Mutational analysis of a nanobody designed against FtsZ-localized protein A

The target was the GST N-terminal domain of FtsZ-localized protein A from Caulobacter vibrioides.

Target sequence: VERTLHHFPLDPASRQVRLALGEKRLPFVEMQVRYWEMPPEFTSLNPSGMPPVLVETKHQRNLVICETRAILEHIEETETEPP

Starting nanobody, numbered sequentially rather than by an antibody scheme: EVQLVESGGGLVQPGGSLRLSCAASGFTLDDNIMSWVRQAPGKGLEWVATIIAILNFIDYVDSVKGRFTISRDNAKKSLYLQMNSLRAEDTAVYYCAKKDFGSPGPGYDYRGQGTLVTVSS

Co-folded model of the target and the binder:
Amino acid sequence: VERTLHHFPLDPASRQVRLALGEKRLPFVEMQVRYWEMPPEFTSLNPSGMPPVLVETKHQRNLVICETRAILEHIEETETEPP
Amino acid sequence: EVQLVESGGGLVQPGGSLRLSCAASGFTLDDNIMSWVRQAPGKGLEWVATIIAILNFIDYVDSVKGRFTISRDNAKKSLYLQMNSLRAEDTAVYYCAKKDFGSPGPGYDYRGQGTLVTVSS
């Protein structure tokens, strides 16, 4: 699974998701978003225009998860390798 | 009351320099996303540069990297844009803009009335 986190470092919700991914040792690529610019490609991805947004790609399929609570619940449900 | 007042625009030849100023009041500069944006005649707004002093964050649109420098003086409550090696495509009205991290939604909270920069032979 390829994971991309669209985020901004100071955004508290973005930090919460990064911590959750790190705690579960789920690898991801960071994409910094200047959300105050309302970039069209990001607004198309999430109409609210706010980070964070998690994108997971499996076998040519994308799962786009918007909203912090939904992302955190998804991470919690994601199975990881045992220590 | 938040106010942003831009100044320093004018007519300059290609290759010249200008320094824009933005006098800010009613908020703490260092705690905000502070940007310069511009609007060329007949075009939409284009982001130019951002400083977020509390994060030590500065970034520029690619077309101005190495030519423009954003800075601020917290004691004078002023944001600056030093523009060097100006080109005709830099002609625009330049706006100072702010976003409070605590404000809801995306987009800037306030924008000044702008200062005109004309780069012409």

All structures and effects on binding described here were computed rather than measured, and are best read as plausible estimates.

In the first trial, the variant carrying T50F in CDR2 of the binder was predicted to interact less strongly than its parent, the starting design. The mutation replaced a small hydroxyl-bearing side chain with a bulky aromatic ring. Neither molecule could be placed on the target with confidence, so no particular contact could explain the decline. T50 was retained.

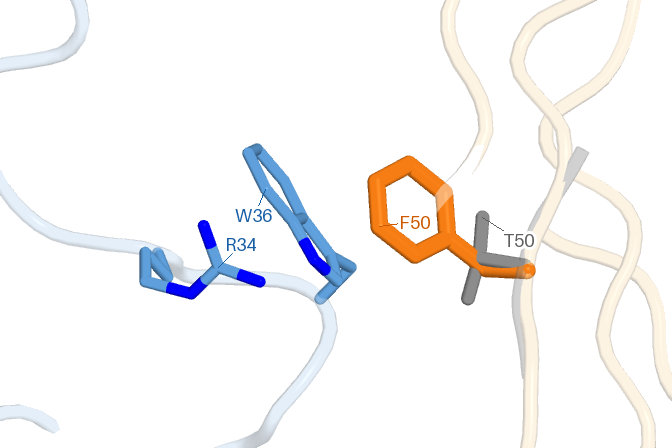
Binder mutation T50F near target R34 and W36, with the old binder laid onto the new pose, the old side chain in gray, the new one in orange and target residues in blue. In every panel, a dashed line is a polar contact in that particular model; the discussion ignores those that don't recur across predictions.

For I54R, also in CDR2, predicted affinity decreased relative to the parent. A branched hydrophobic residue had given way to a long, positively charged one, but the binding mode was uncertain both before and after, and the cause remained unresolved. The mutation was discarded.

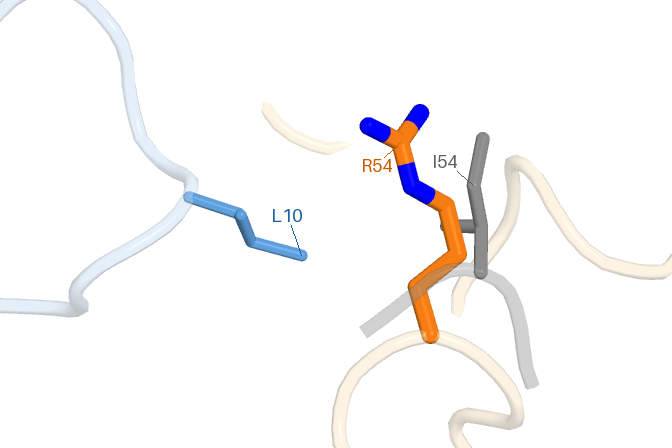
Binder mutation I54R, shown with target L10.

The third trial, P106N in CDR3, left the expected affinity about unchanged. Asparagine allows more backbone freedom than proline and adds a polar amide, yet the nanobody still had no well-defined position on the target. The starting design remained the parent.

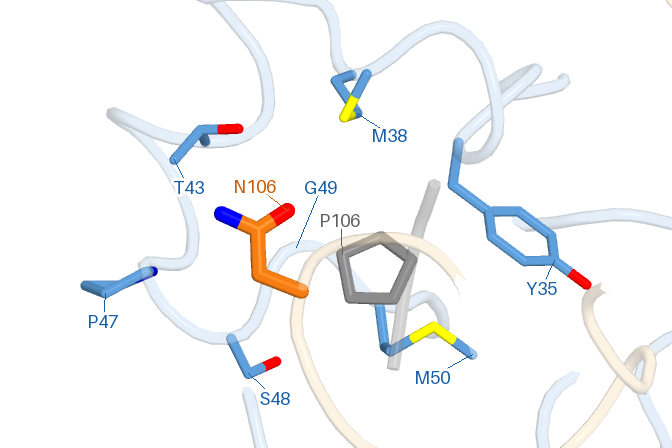
Binder mutation P106N, shown with target Y35, M38, T43, P47, S48, G49 and M50.

With F101Y in CDR3, the nanobody was predicted to be a better binder than the parent. Whereas the phenylalanine version had lacked a credible binding mode, the variant adopted one in which Y101 formed hydrogen bonds with target D11 and Y35 and rested against target Y35 and M50. The two side chains differ only by a hydroxyl group, which suggested that this site rewarded a ring able to lie on hydrophobic neighbours while satisfying polar partners. F101Y was carried forward.

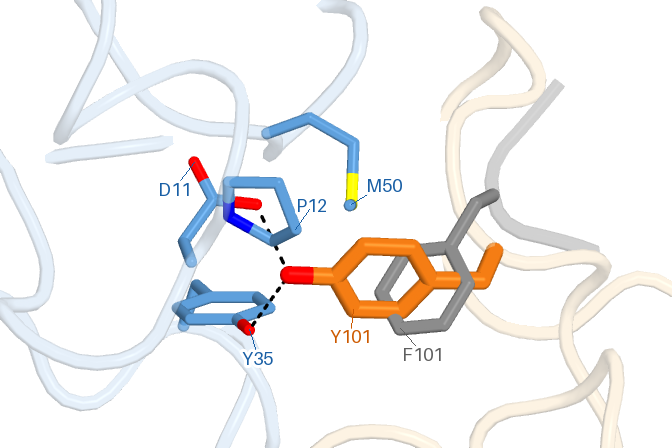
Binder mutation F101Y among target D11, P12, Y35 and M50, with the old binder superimposed on the new pose.

Combining L55Y in CDR2 with Y101W in CDR3 left the nanobody a much weaker binder in the prediction. In the parent, L55 had lain against a hydrophobic patch formed by target F8, L10 and P12, while Y101 had hydrogen-bonded to target D11 and Y35. The double mutant could no longer be positioned reliably. Both replacements were larger, and tryptophan lacked the tyrosine hydroxyl, so crowding or lost hydrogen bonds were plausible causes. The effects of the two mutations could not be separated, and neither was kept.

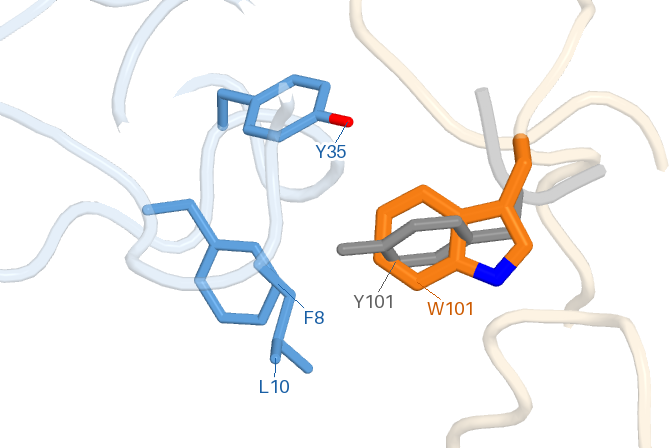
Binder mutation Y101W with target F8, L10 and Y35, the old binder being overlaid on the new pose.

In the sixth trial, the CDR3 mutation Y108M greatly weakened modelled binding. Y108 had made a hydrogen bond to the backbone of target W36 and had contacted target M38, whereas the methionine variant had no dependable orientation. Methionine is hydrophobic but flexible and has no side-chain hydrogen bond donor, so the position probably depended on the hydroxyl, the rigid ring or both. Y108 was retained.

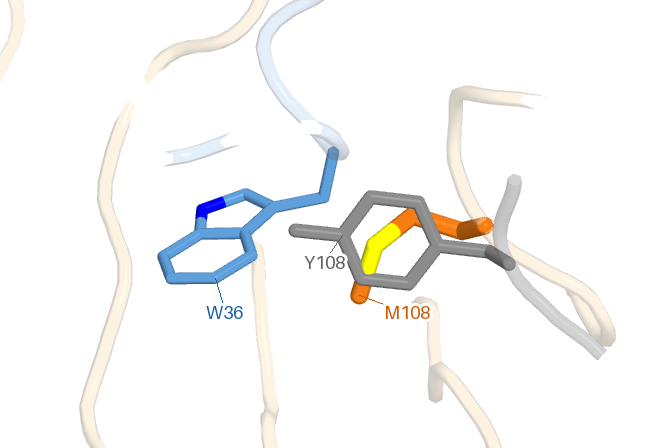
Binder mutation Y108M beside target W36, with the old binder superimposed on the new pose.

The computed interaction of the F57V variant lost considerable strength against the parent. In CDR2, the ring of F57 had reached target F8, L10 and W36, and with valine in its place the complex became poorly defined. Valine is also nonpolar, but was presumably too short to span this largely aromatic surface. The parent was unchanged.

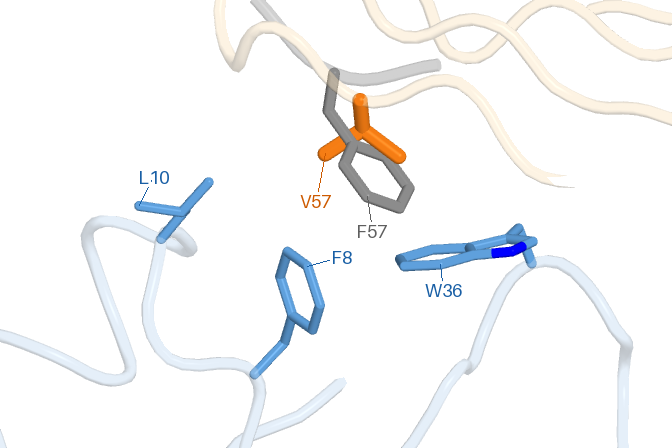
Binder mutation F57V, shown with target F8, L10 and W36.

For the paired CDR3 mutations S103W and P104Q, predicted affinity increased relative to the parent. Binder residue 103 only grazed target M50, whether as serine or as tryptophan. P104 had made marginal contact with target S48, whereas Q104 lay against that residue and formed a hydrogen bond with it, as suits an amide beside a small polar residue. Elsewhere, binder I52 gained contact with target W36. These additions may have contributed, although the trial did not isolate either mutation. Both were carried forward.

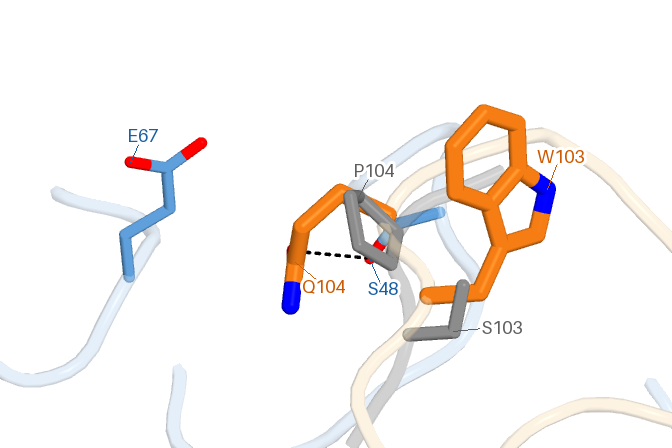
Binder mutations S103W and P104Q, shown with target S48 and E67.

The ninth trial, K99Q in CDR3, sharply lowered the expected affinity. K99 had extended along target M38 and M50 and hydrogen-bonded to the backbone of target S48. Glutamine instead contacted target W36 and bonded to its backbone. Binder Y101 and P106 gained contacts, but binder I33 separated from target M50, and target W36 lost both its packing with binder I52 and its hydrogen bond with binder D59. The long aliphatic stem and terminal amine of lysine appeared to suit the methionines and nearby backbone in a way the shorter glutamine could not reproduce. K99 was retained.

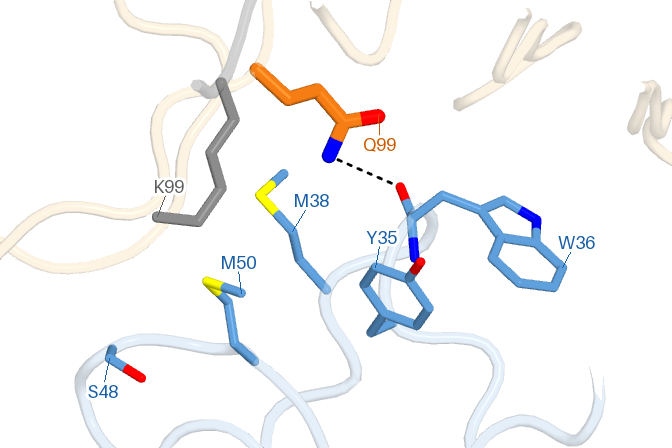
Binder mutation K99Q among target Y35, W36, M38, S48 and M50.

With W103G in CDR3, the nanobody was expected to bind better than the parent. The large indole had scarcely engaged target M50, and glycine similarly just brushed target S48 and M50. Binder Y108 gained packing against target W36, while binder Q104 lost both its hydrogen bond and its packing with target S48, showing that those interactions were dispensable in this background. Removing a bulky, little-used side chain may have allowed the loop to settle more favorably. G103 joined Y101 and Q104 in the new parent.

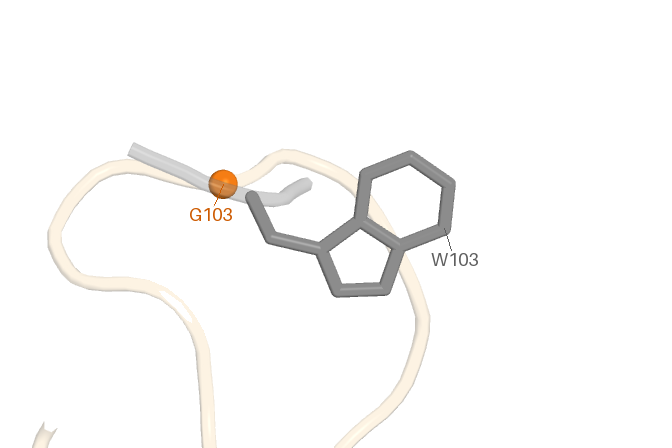
Binder mutation W103G, with no target residue close enough to be drawn.

The CDR2 mutation D59F left the nanobody a far weaker predicted binder. D59 had formed a salt bridge with target R34 and had both hydrogen-bonded to and rested against target W36, although it lay near the like charge of target E37. Phenylalanine still touched R34 and W36 but could supply neither polar interaction. The nanobody shifted, making new contacts through its I33, T50 and I52, while its I33 left target Y35 and M50 and its W47 left target W36. The polar bonds of the carboxylate therefore seemed to outweigh any repulsion from E37, and D59 was kept.

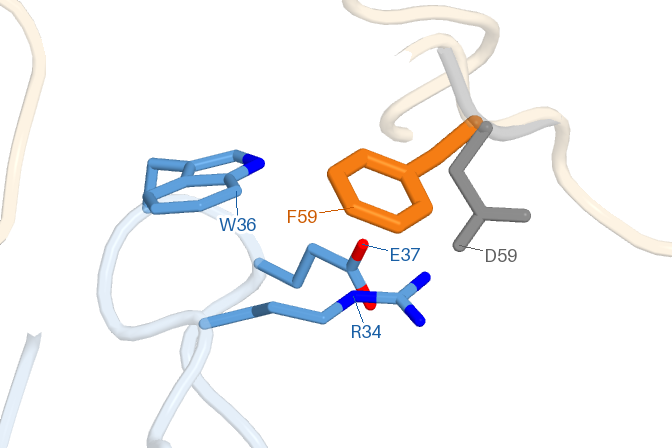
Binder mutation D59F near target R34, W36 and E37, with the old binder overlaid on the new pose.

In the twelfth trial, F57V and D59Q together in CDR2 greatly weakened computed binding. They removed the ring that had covered target F8, L10 and W36 and the charge that had paired with target R34, and no reliable complex emerged. F57V had already been damaging alone in an earlier parent. Glutamine evidently did not rescue it, but its own effect could not be determined. Both mutations were discarded.

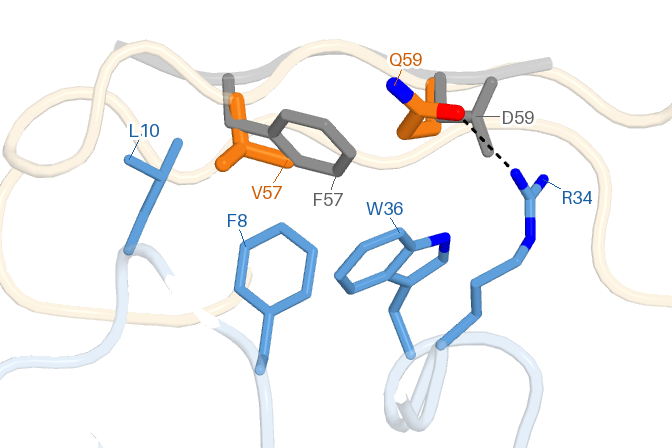
Binder mutations F57V and D59Q, shown with target F8, L10, R34 and W36.

The modelled interaction of the F57Y variant fell far below that of the parent in strength. Tyrosine preserved the contacts of this CDR2 position with target F8, L10 and W36 and added a hydrogen bond to target Q32. However, the nanobody moved, and much as with D59F, its I33 exchanged target Y35 and M50 for W36, while its W47 went from target W36 to R34. Accommodating the hydroxyl may have drawn the binder out of a better overall arrangement, at a cost the new hydrogen bonding did not repay. F57 was retained.

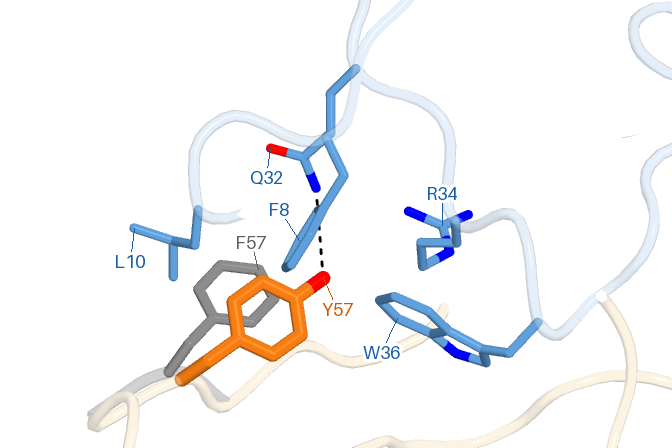
Binder mutation F57Y among target F8, L10, Q32, R34 and W36, with the old binder superimposed on the new pose.

For G105Y in CDR3, predicted affinity decreased relative to the parent. Glycine had lightly contacted target P47 and S48, and tyrosine, despite its size, only skimmed S48. Binder I52 and Y108 lost their packing with target W36, and binder F57 lost contact with target L10. A side chain here may have altered the loop enough to loosen other parts of the interface. The mutation was not adopted.

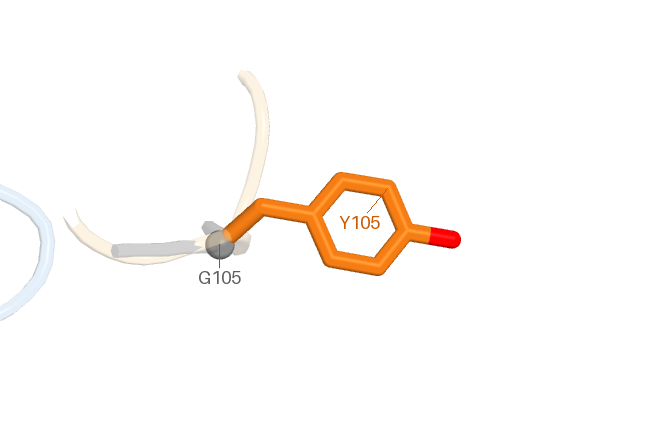
Binder mutation G105Y, with no target residue near enough to be shown.

The fifteenth trial, T50I in CDR2 with G103F in CDR3, markedly lowered the expected affinity. T50 had lain against target W36, and G103 had sat at the margin of target S48 and M50. With both replaced by larger hydrophobic residues, the placement of the nanobody became uncertain. Crowding beside W36 would be consistent with the earlier T50F result, but restriction of CDR3 was also possible, and neither mutation could be blamed individually. Both were discarded.

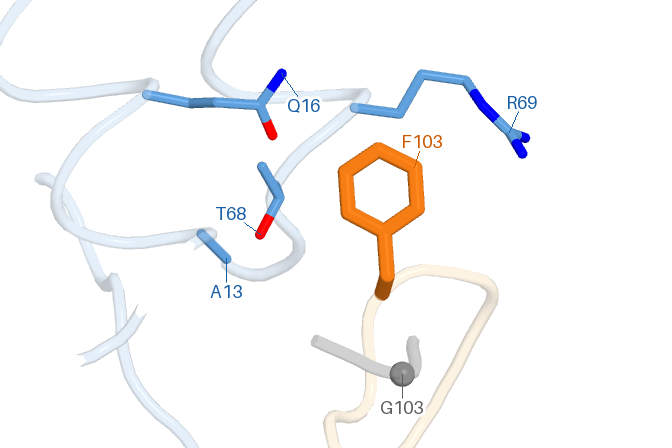
Binder mutation G103F with target A13, Q16, T68 and R69, the old binder being laid onto the new pose.

With P106W in CDR3, the nanobody was predicted to be a poorer binder than the parent. Proline had only just reached target P47, whereas tryptophan packed against it, and binder Y101 gained packing with target D11. These added contacts did not explain the decline. P106 was retained.

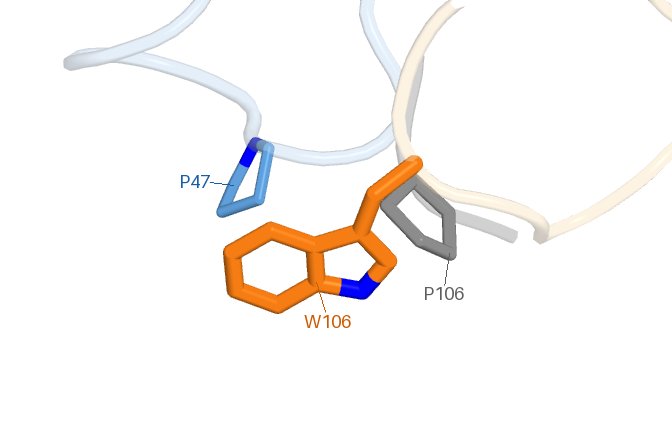
Binder mutation P106W beside target P47.

The best design overall was the one obtained in the tenth trial, which differed from the start by F101Y, S103G and P104Q. It was predicted to bind far better than the starting nanobody, although its interface was modelled with only moderate confidence.

Final sequence: EVQLVESGGGLVQPGGSLRLSCAASGFTLDDNIMSWVRQAPGKGLEWVATIIAILNFIDYVDSVKGRFTISRDNAKKSLYLQMNSLRAEDTAVYYCAKKDYGGQGPGYDYRGQGTLVTVSS

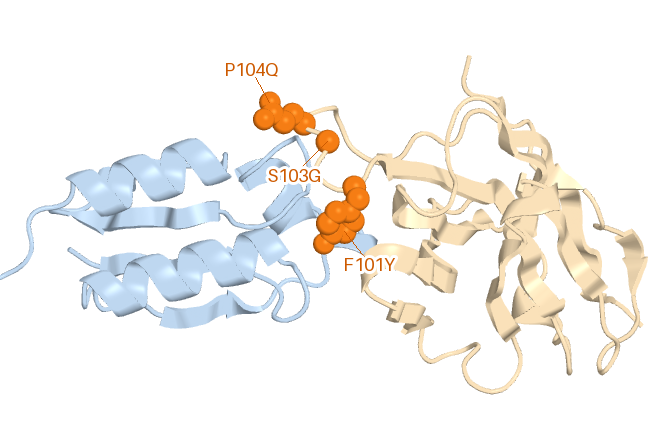
The whole final complex, with the target in pale blue, the binder in pale orange and the side chains that differ from the start as orange spheres.

Taken together, the predictions favored a binder that surrounded target W36, covered the neighbouring hydrophobic residues and secured that packing with well-placed polar groups. Binder W47, T50, I52, F57, D59 and Y108 all met W36, while binder L55 and F57 covered target F8 and L10, and binder I33 lay against target Y35 and M50. In CDR2, the preferred residues were phenylalanine at 57, for a ring without a hydroxyl, aspartate at 59 to pair with target R34, and probably a small side chain at 50. In CDR3, they were lysine at 99 to run along target M38 and M50, tyrosine at 101 to bond with target D11 and Y35, and tyrosine at 108 to reach the backbone of target W36.

At the margin of the interface, the predictions favored glycine at binder positions 103 and 105 and disfavored tryptophan at 106, while the separate value of Q104 remained unestablished. They argued against shortening binder residues 57 or 99, removing the charge at 59 or giving up either tyrosine hydroxyl, and against accepting a new local contact at the expense of the packing around target Y35, W36 and M50.